The target is a HIT domain-containing protein from Corynebacterium.

Target sequence: MASVFSKIINGELPARFVYRDETCVAFLSIEPLRYGHTLVVPIEEVDKWTDLDPQTWAHLNEVALEIGGAIKTAFNTPRTGYIIAGFDVPHTHIHLFPTEKMEEYDFAKAFDADNTDDAAMDEAAARIRQHLGCNEEGFREED

Starting minibinder: RLSRAELKKLLYKAWKQIYKLELAYERAKNSGKFSKSDYKAFKEIYERLFKYYKKIYSAYYASQ

Modelled complex:
């Protein structure tokens, strides 16, 4: 069975996209640590990041760097957190989230999907897209 | 008949339930204690929820 992220990528499930190219997508986590928590995900369904093609891995991190800068600015936090865990969804994903203290690195304290404010989630995605120059599908607008 | 706003709320609610079910499945599978009967039960619940989601999806985008 395809991962939930592959279902999002192929359009079976919705997501709040903030970035998209031919190699990867980025969209908001539905269980955010903080509003603005974004997942950078390769289109290729590879479970463990250590099994990725090196060029794909490098590209994910180039994208993560740009999105991480946008998150820091959009949410005015001193840092953007970066985590790869991978125990819940067997599809490589980089967690990027606005953060100001170590205690926020705790998935047990993340919002449950039913407890997020949809308007705030929409606003967070729009804010990140605006800083990246991307449309609602995640594509850069000068393309 | 439901309004577009009401359909949008239902669409997001169904989507969140599908996502939670997918995560619960992956955690159970990774536990090493996930039987064939557990998988069958999960698949039945998932298919019902996904059919409901697709009905709302179709209604919402048809009303544009």
């Amino acid at each position: 069975m395809a991962s939930v992220f592959s279902k999002i990528i192929n359009g079976e499930l919705p997501a709040r996209f903030v970035y998209r190219d031919e190699t990867c997508v980025a969209f908001l986590s539905i269980e955010p640590l903080r509003y603005g928590h974004t997942l950078v995900v390769p289109i290729e369904e590879v479970d463990k990041w250590t099994d990725l093609d090196p060029q794909t891995w490098a590209h994910l991190n180039e994208v993560a760097l740009e999105i991480g800068g946008a998150i820091k600015t959009a949410f005015n936090t001193p840092r953007t957190g970066y985590i790869i865990a991978g125990f819940d969804v067997p599809h490589t994903h980089i967690h990027l989230f606005p953060t100001e203290k170590m205690e926020e690195y705790d998935f047990a304290k993340a919002f449950d999907a039913d407890n997020t404010d949809d308007a705030a989630m929409d606003e967070a995605a729009a804010r990140i897209r605006q800083h990246l120059g991307c449309n609602e599908e995640g594509f850069r607008e000068e393309d | 008949r439901l309004s577009r706003a009401e359909l949008k709320k239902l669409l997001y609610k169904a989507w969140k339930q599908i996502y939670k079910l997918e995560l619960a499945y992956e955690r159970a599978k990774n536990s090493g204690k996930f039987s064939k009967s557990d998988y069958k039960a999960f698949k039945e619940i998932y298919e019902r929820l996904f059919k409901y989601y697709k009905k709302i999806y179709s209604a919402y985008y048809a009303s544009q």

All structures and binding outcomes here are computed predictions, not measurements.

## Position 16

The binder bearing K16H was predicted to stick to the target better than the starting design, and became the working design. On the binder's first helix, lysine had formed a salt bridge with target D118 and a hydrogen bond to the backbone of A113. Histidine gave up both but stayed against I30 and A113, so its compact ring may simply have fitted better.

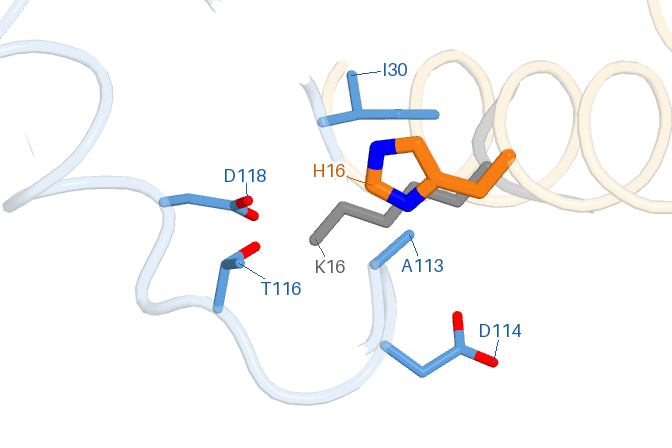
K16H near target I30, A113, D114 and D118, with the old side chain gray, the new one orange and target residues blue. Only one of the repeated predictions is pictured each time, with dashes for its possible hydrogen bonds; a bond that most other predictions lack is treated as absent in the text.

## Position 53

The next swap was Y53A, on the second helix, and predicted binding declined. Tyrosine had covered the target's E12, L13 and P14 and hydrogen-bonded to the E12 backbone. Alanine only grazed L13, and new contacts from binder L11 and F50 apparently could not compensate.

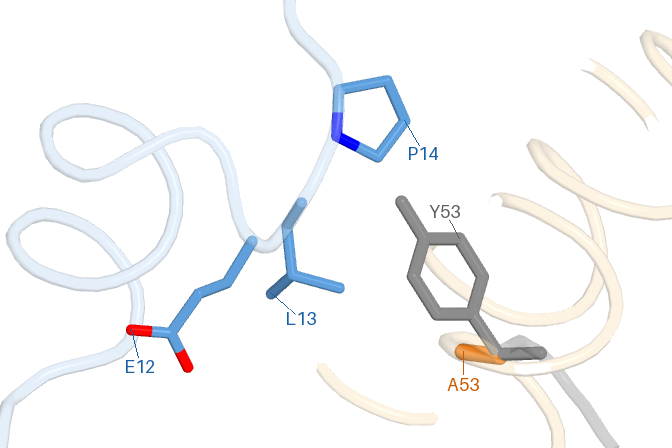
Y53A beside target E12, L13 and P14.

## Position 23

L23F gave a looser predicted binder than the working design. Leucine had rested against target D88, whereas phenylalanine found no lasting contact. The rigid ring was probably an awkward shape for this spot.

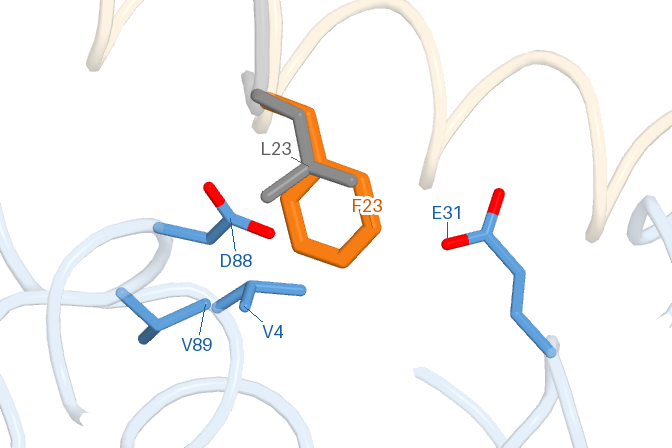
L23F with target V4, E31, D88 and V89.

## Position 22

With E22L, the modelled complex seemed about as tightly bound, and the swap was not kept. Glutamate had made a salt bridge with target K7 and a hydrogen bond to the V4 backbone. Leucine lay against both residues, apparently an even trade of polar bonds for nonpolar contact.

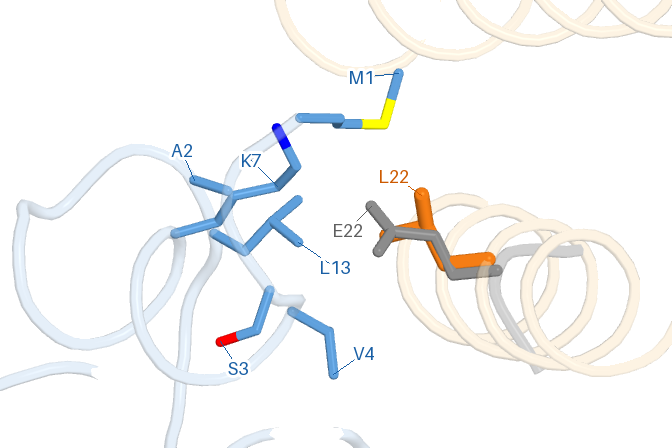
E22L near target V4, K7 and L13.

## Position 26

The E26D variant underperformed the working design in predicted binding. Both acids touched target P90, and binder H16 even gained a hydrogen bond to the A113 backbone, so the contacts don't explain the decline.

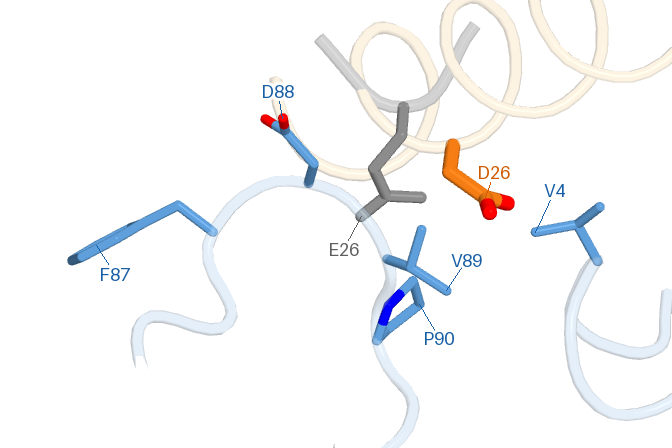
E26D beside target D88, V89 and P90.

## Position 12

The binder carrying Y12M was predicted to hold the target better, and the swap was kept. Tyrosine had leaned on target P14 and R16, while methionine only brushed P14, and binder H16 lost touch with I30. The contacts offer no clear reason for the gain.

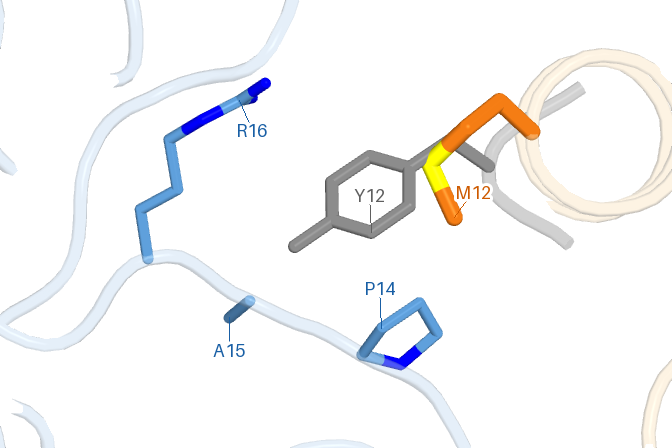
Y12M next to target P14, A15 and R16.

## Position 30

N30R improved predicted binding and joined the working design. Asparagine had scarcely reached target F87. The longer arginine lay against it, hydrogen-bonded to its backbone and formed a salt bridge with D88, which binder R27 now pressed against too. Reach and positive charge both seemed to suit this acidic loop.

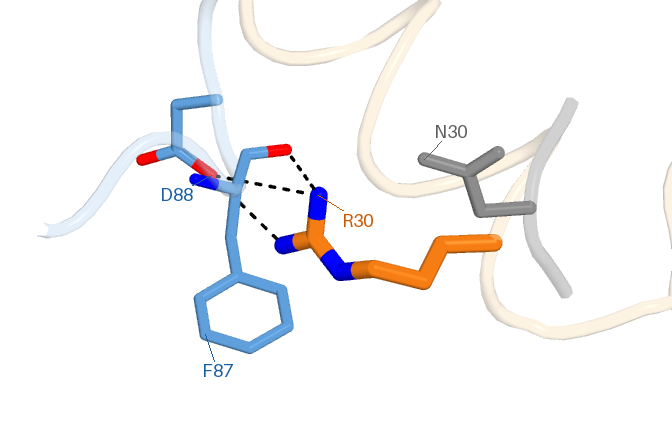
N30R with target F87 and D88.

## Position 19

Y19P produced a far looser predicted binder, with no reliable placement on the target. Tyrosine had spanned target V4, I30 and E31. Proline removes that broad ring and cannot donate the backbone hydrogen bond a helix needs, so it may have damaged both the contact surface and the first helix.

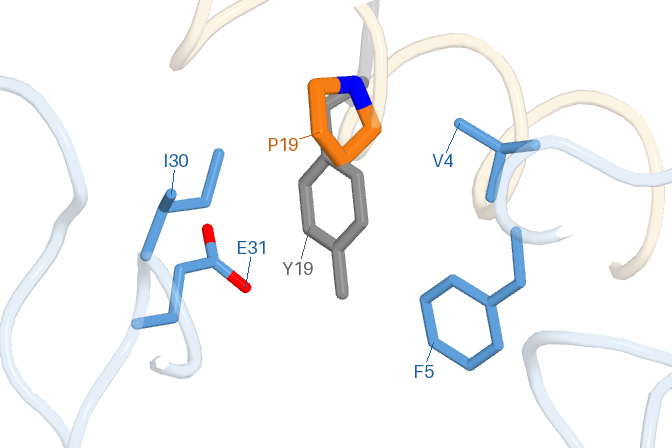
Y19P laid onto the earlier design's pose, near target V4, I30 and E31.

## Position 57

With Y57R, the modelled complex seemed more tightly bound, and the swap was carried forward. Tyrosine, late in the second helix, had made no stable contact. Arginine hydrogen-bonded to the backbone of target E12, plausibly giving this end of the binder an anchor.

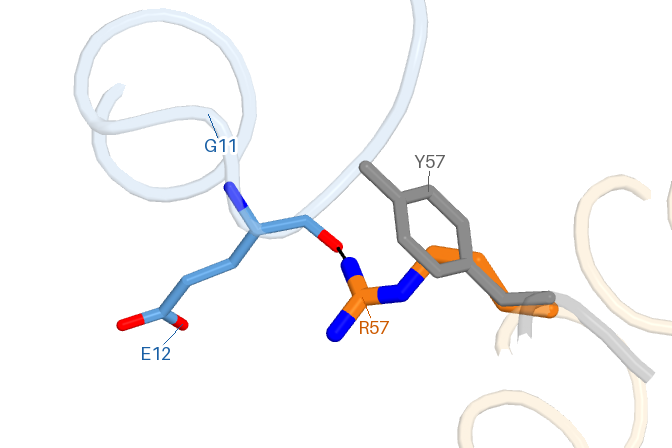
Y57R near target G11 and E12.

## Position 30 again

The R30A variant fell short of the working design in predicted binding. Alanine lost all of arginine's contacts with target F87 and D88, and binder R27 no longer pressed against D88. This supported the idea that position 30 needed reach.

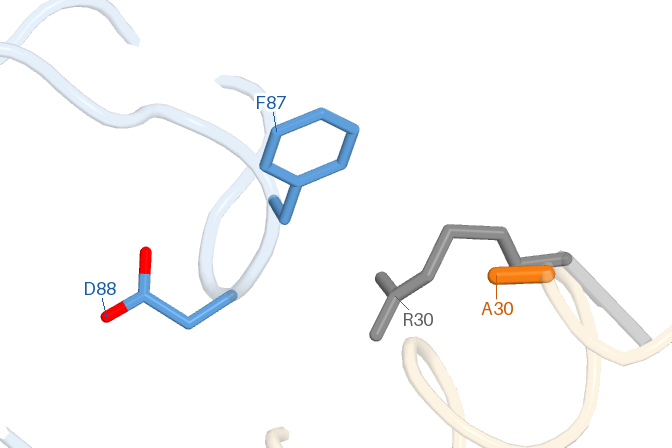
R30A beside target F87 and D88.

## Positions 15 and 16

The binder bearing W15M+H16K was predicted to stick far worse. Tryptophan had nestled among target V4, I8, L13, P14 and I30, and methionine kept only P14 and I30. Lysine exchanged histidine's hydrogen bond to D114, present in the working design by now, for bonds to D118 and the A113 backbone. Either swap could have contributed.

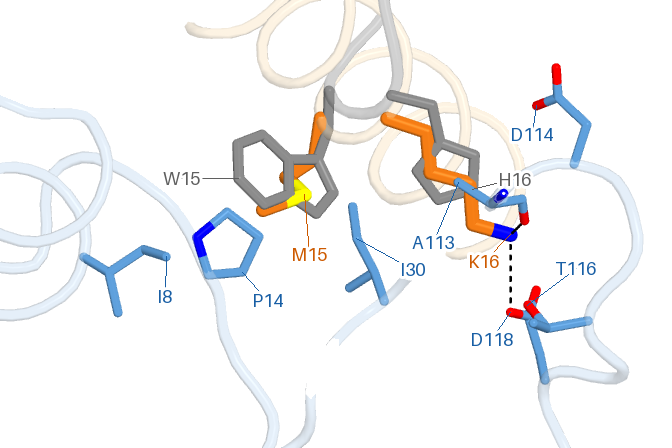
W15M+H16K with target I8, P14, I30, A113, D114 and D118.

## Positions 30 and 50

Next came R30M+F50D, and predicted binding dropped sharply. Methionine still touched target F87 and D88 but could form neither arginine's hydrogen bond nor its salt bridge. Aspartate lost phenylalanine's contact with L13 and put a negative charge near that nonpolar residue. The two effects could not be separated.

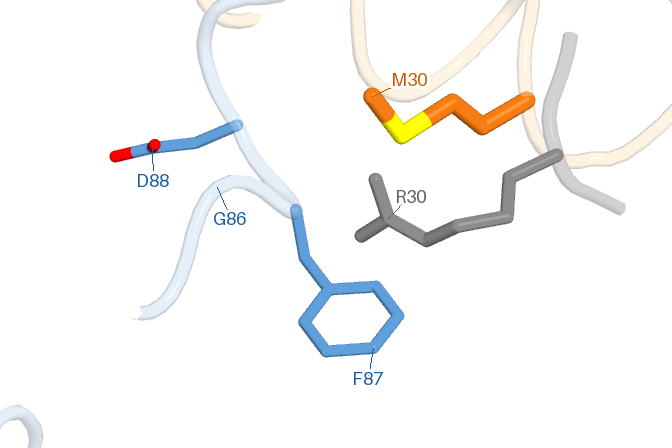
R30M, one of the paired swaps, near target G86, F87 and D88.

## Positions 22 and 50

E22L+F50M gave a tighter predicted binder, and both swaps were kept. Leucine again traded the salt bridge with target K7 for nonpolar contact, while flexible methionine touched E12 as well as L13. Binder K43 and Y46 also met target M1, though Y46 lost its hydrogen bond to K7. E22L had been neutral earlier, which hints at F50M, but that swap was never tested alone.

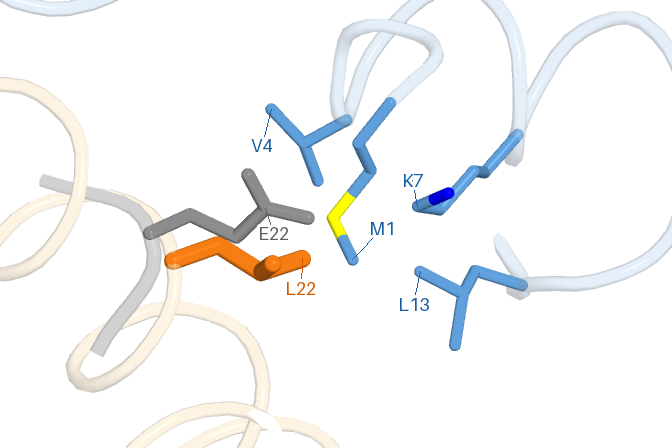
E22L, one of the paired swaps, with target M1, V4, K7 and L13.

## Position 53 again

With Y53A in the updated working design, the modelled complex seemed more loosely bound. Contact with target P14 vanished at this position, and binder W15 lost V4, I8 and I30. Tyrosine may therefore have helped seat the tryptophan as well.

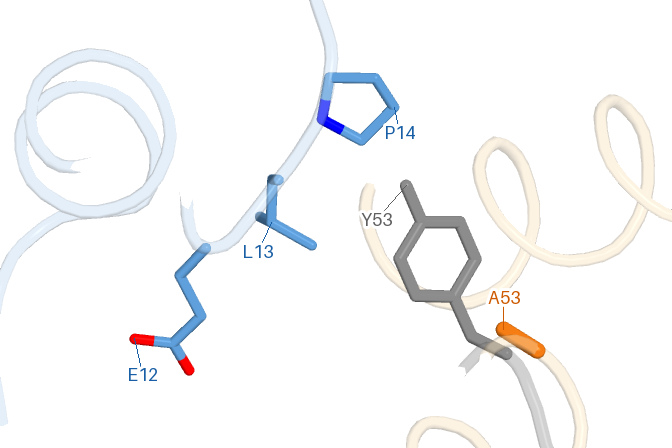
Y53A near target E12, L13 and P14.

## Position 26 again

The E26T variant roughly matched the working design in predicted binding and was set aside. Threonine touched target D88 instead of P90, and binder R30 gained a hydrogen bond to the G86 backbone, while L22 slipped from K7. Negative charge was apparently not essential here.

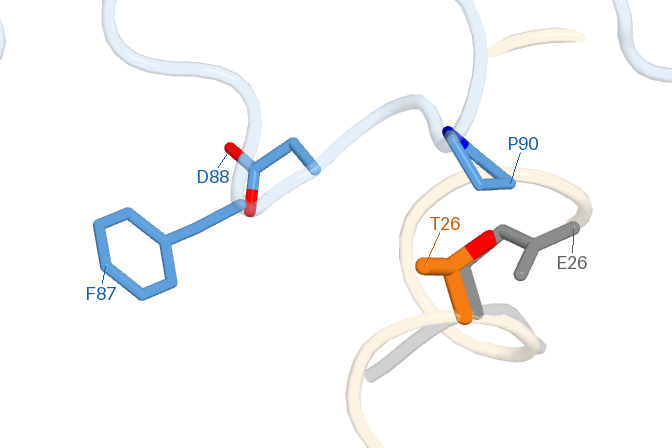
E26T beside target F87, D88 and P90.

## Position 46

The binder carrying Y46E was predicted to hold the target less well. Glutamate gained a salt bridge with target K7 but gave up tyrosine's contact with M1. Binder F42 also lost M1, and L22 lost K7. An exposed charge pair was probably poor compensation for that packing.

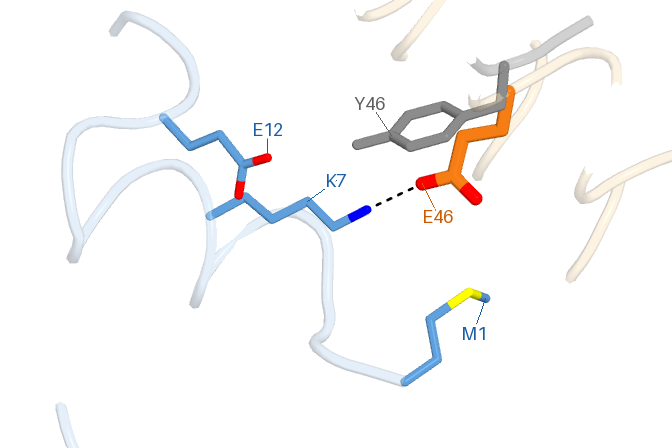
Y46E with target M1, K7 and E12.

## Position 16 again

H16K was tried alone, and predicted binding declined steeply. Lysine regained its bonds to target D118 and the A113 backbone, but histidine's hydrogen bond to D114 disappeared. On the other helix, binder M50 and R57 both lost E12, suggesting that the swap shifted how the whole binder sat.

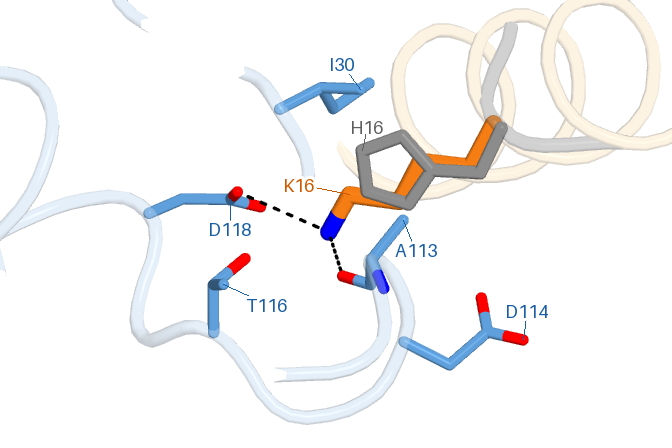
H16K near target I30, A113, D114 and D118.

## Positions 15 and 16 again

W15A+H16K yielded a looser predicted binder. Alanine kept only P14 from tryptophan's patch on the target, and lysine reached D118 but neither A113 nor D114. Binder M50 lost E12 and L13. The decline was milder than with H16K alone, which the contacts don't explain, so the cost of losing tryptophan remained uncertain.

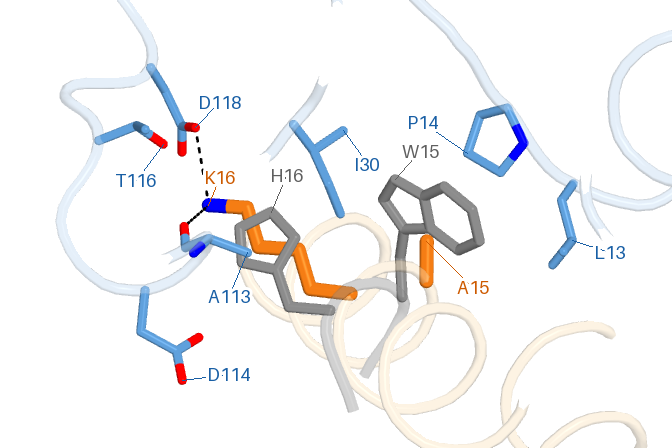
W15A+H16K with target L13, P14, I30, A113, D114 and D118.

## Position 23 again

With L23V, the modelled complex seemed about as tightly bound, and leucine stayed. Valine preserved the contact with target D88 that phenylalanine had lost, suggesting that a modest aliphatic side chain was enough.

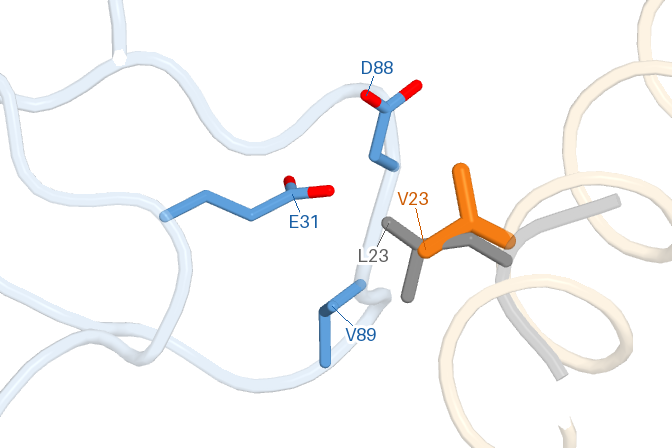
L23V beside target E31, D88 and V89.

## What the predictions favor

The best design carried Y12M, K16H, E22L, N30R, F50M and Y57R. It was predicted to bind far better than the starting design, with a confidently modelled interface.

Final sequence: RLSRAELKKLLMKAWHQIYKLLLAYERAKRSGKFSKSDYKAFKEIYERLMKYYKKIRSAYYASQ

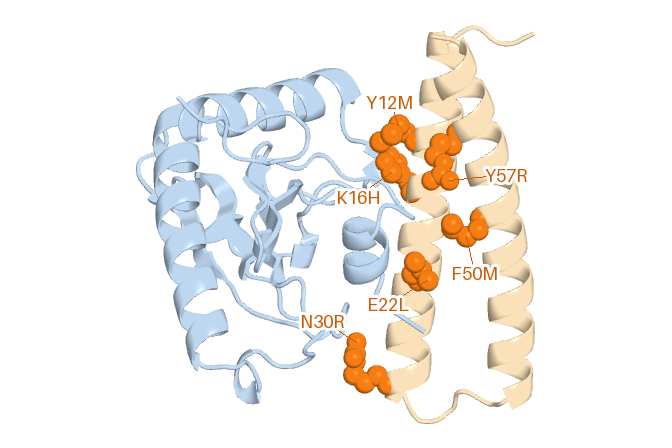
The final complex, with the target pale blue, the binder pale orange and side chains that differ from the start as orange spheres.

The predictions favor a nonpolar center. Binder W15 and Y19 spread their rings across the target patch around V4 and I30, while Y53 covered P14, M50 lay against L13 and Y46 met M1. Large aromatics at 15, 19, 46 and 53 look worth keeping, though W15 was never changed alone and Y19 was replaced only by proline.

Around that center, they favor histidine at binder position 16, facing target A113 and D114, and arginines at 30 and 57, long enough to reach the backbones of F87 and E12. Methionine beat tyrosine at 12 for unclear reasons. Position 22 accepted leucine or glutamate, 23 leucine or valine, and 26 glutamate or threonine.

They argue against proline in the middle of the first helix, lysine at 16, phenylalanine at 23, aspartate at 26, alanine at 30 or 53, glutamate at 46 and possibly aspartate at 50. At both 16 and 46, a side chain that gained a salt bridge still weakened predicted binding, so overall fit appears to matter more to this target than an added charge pair.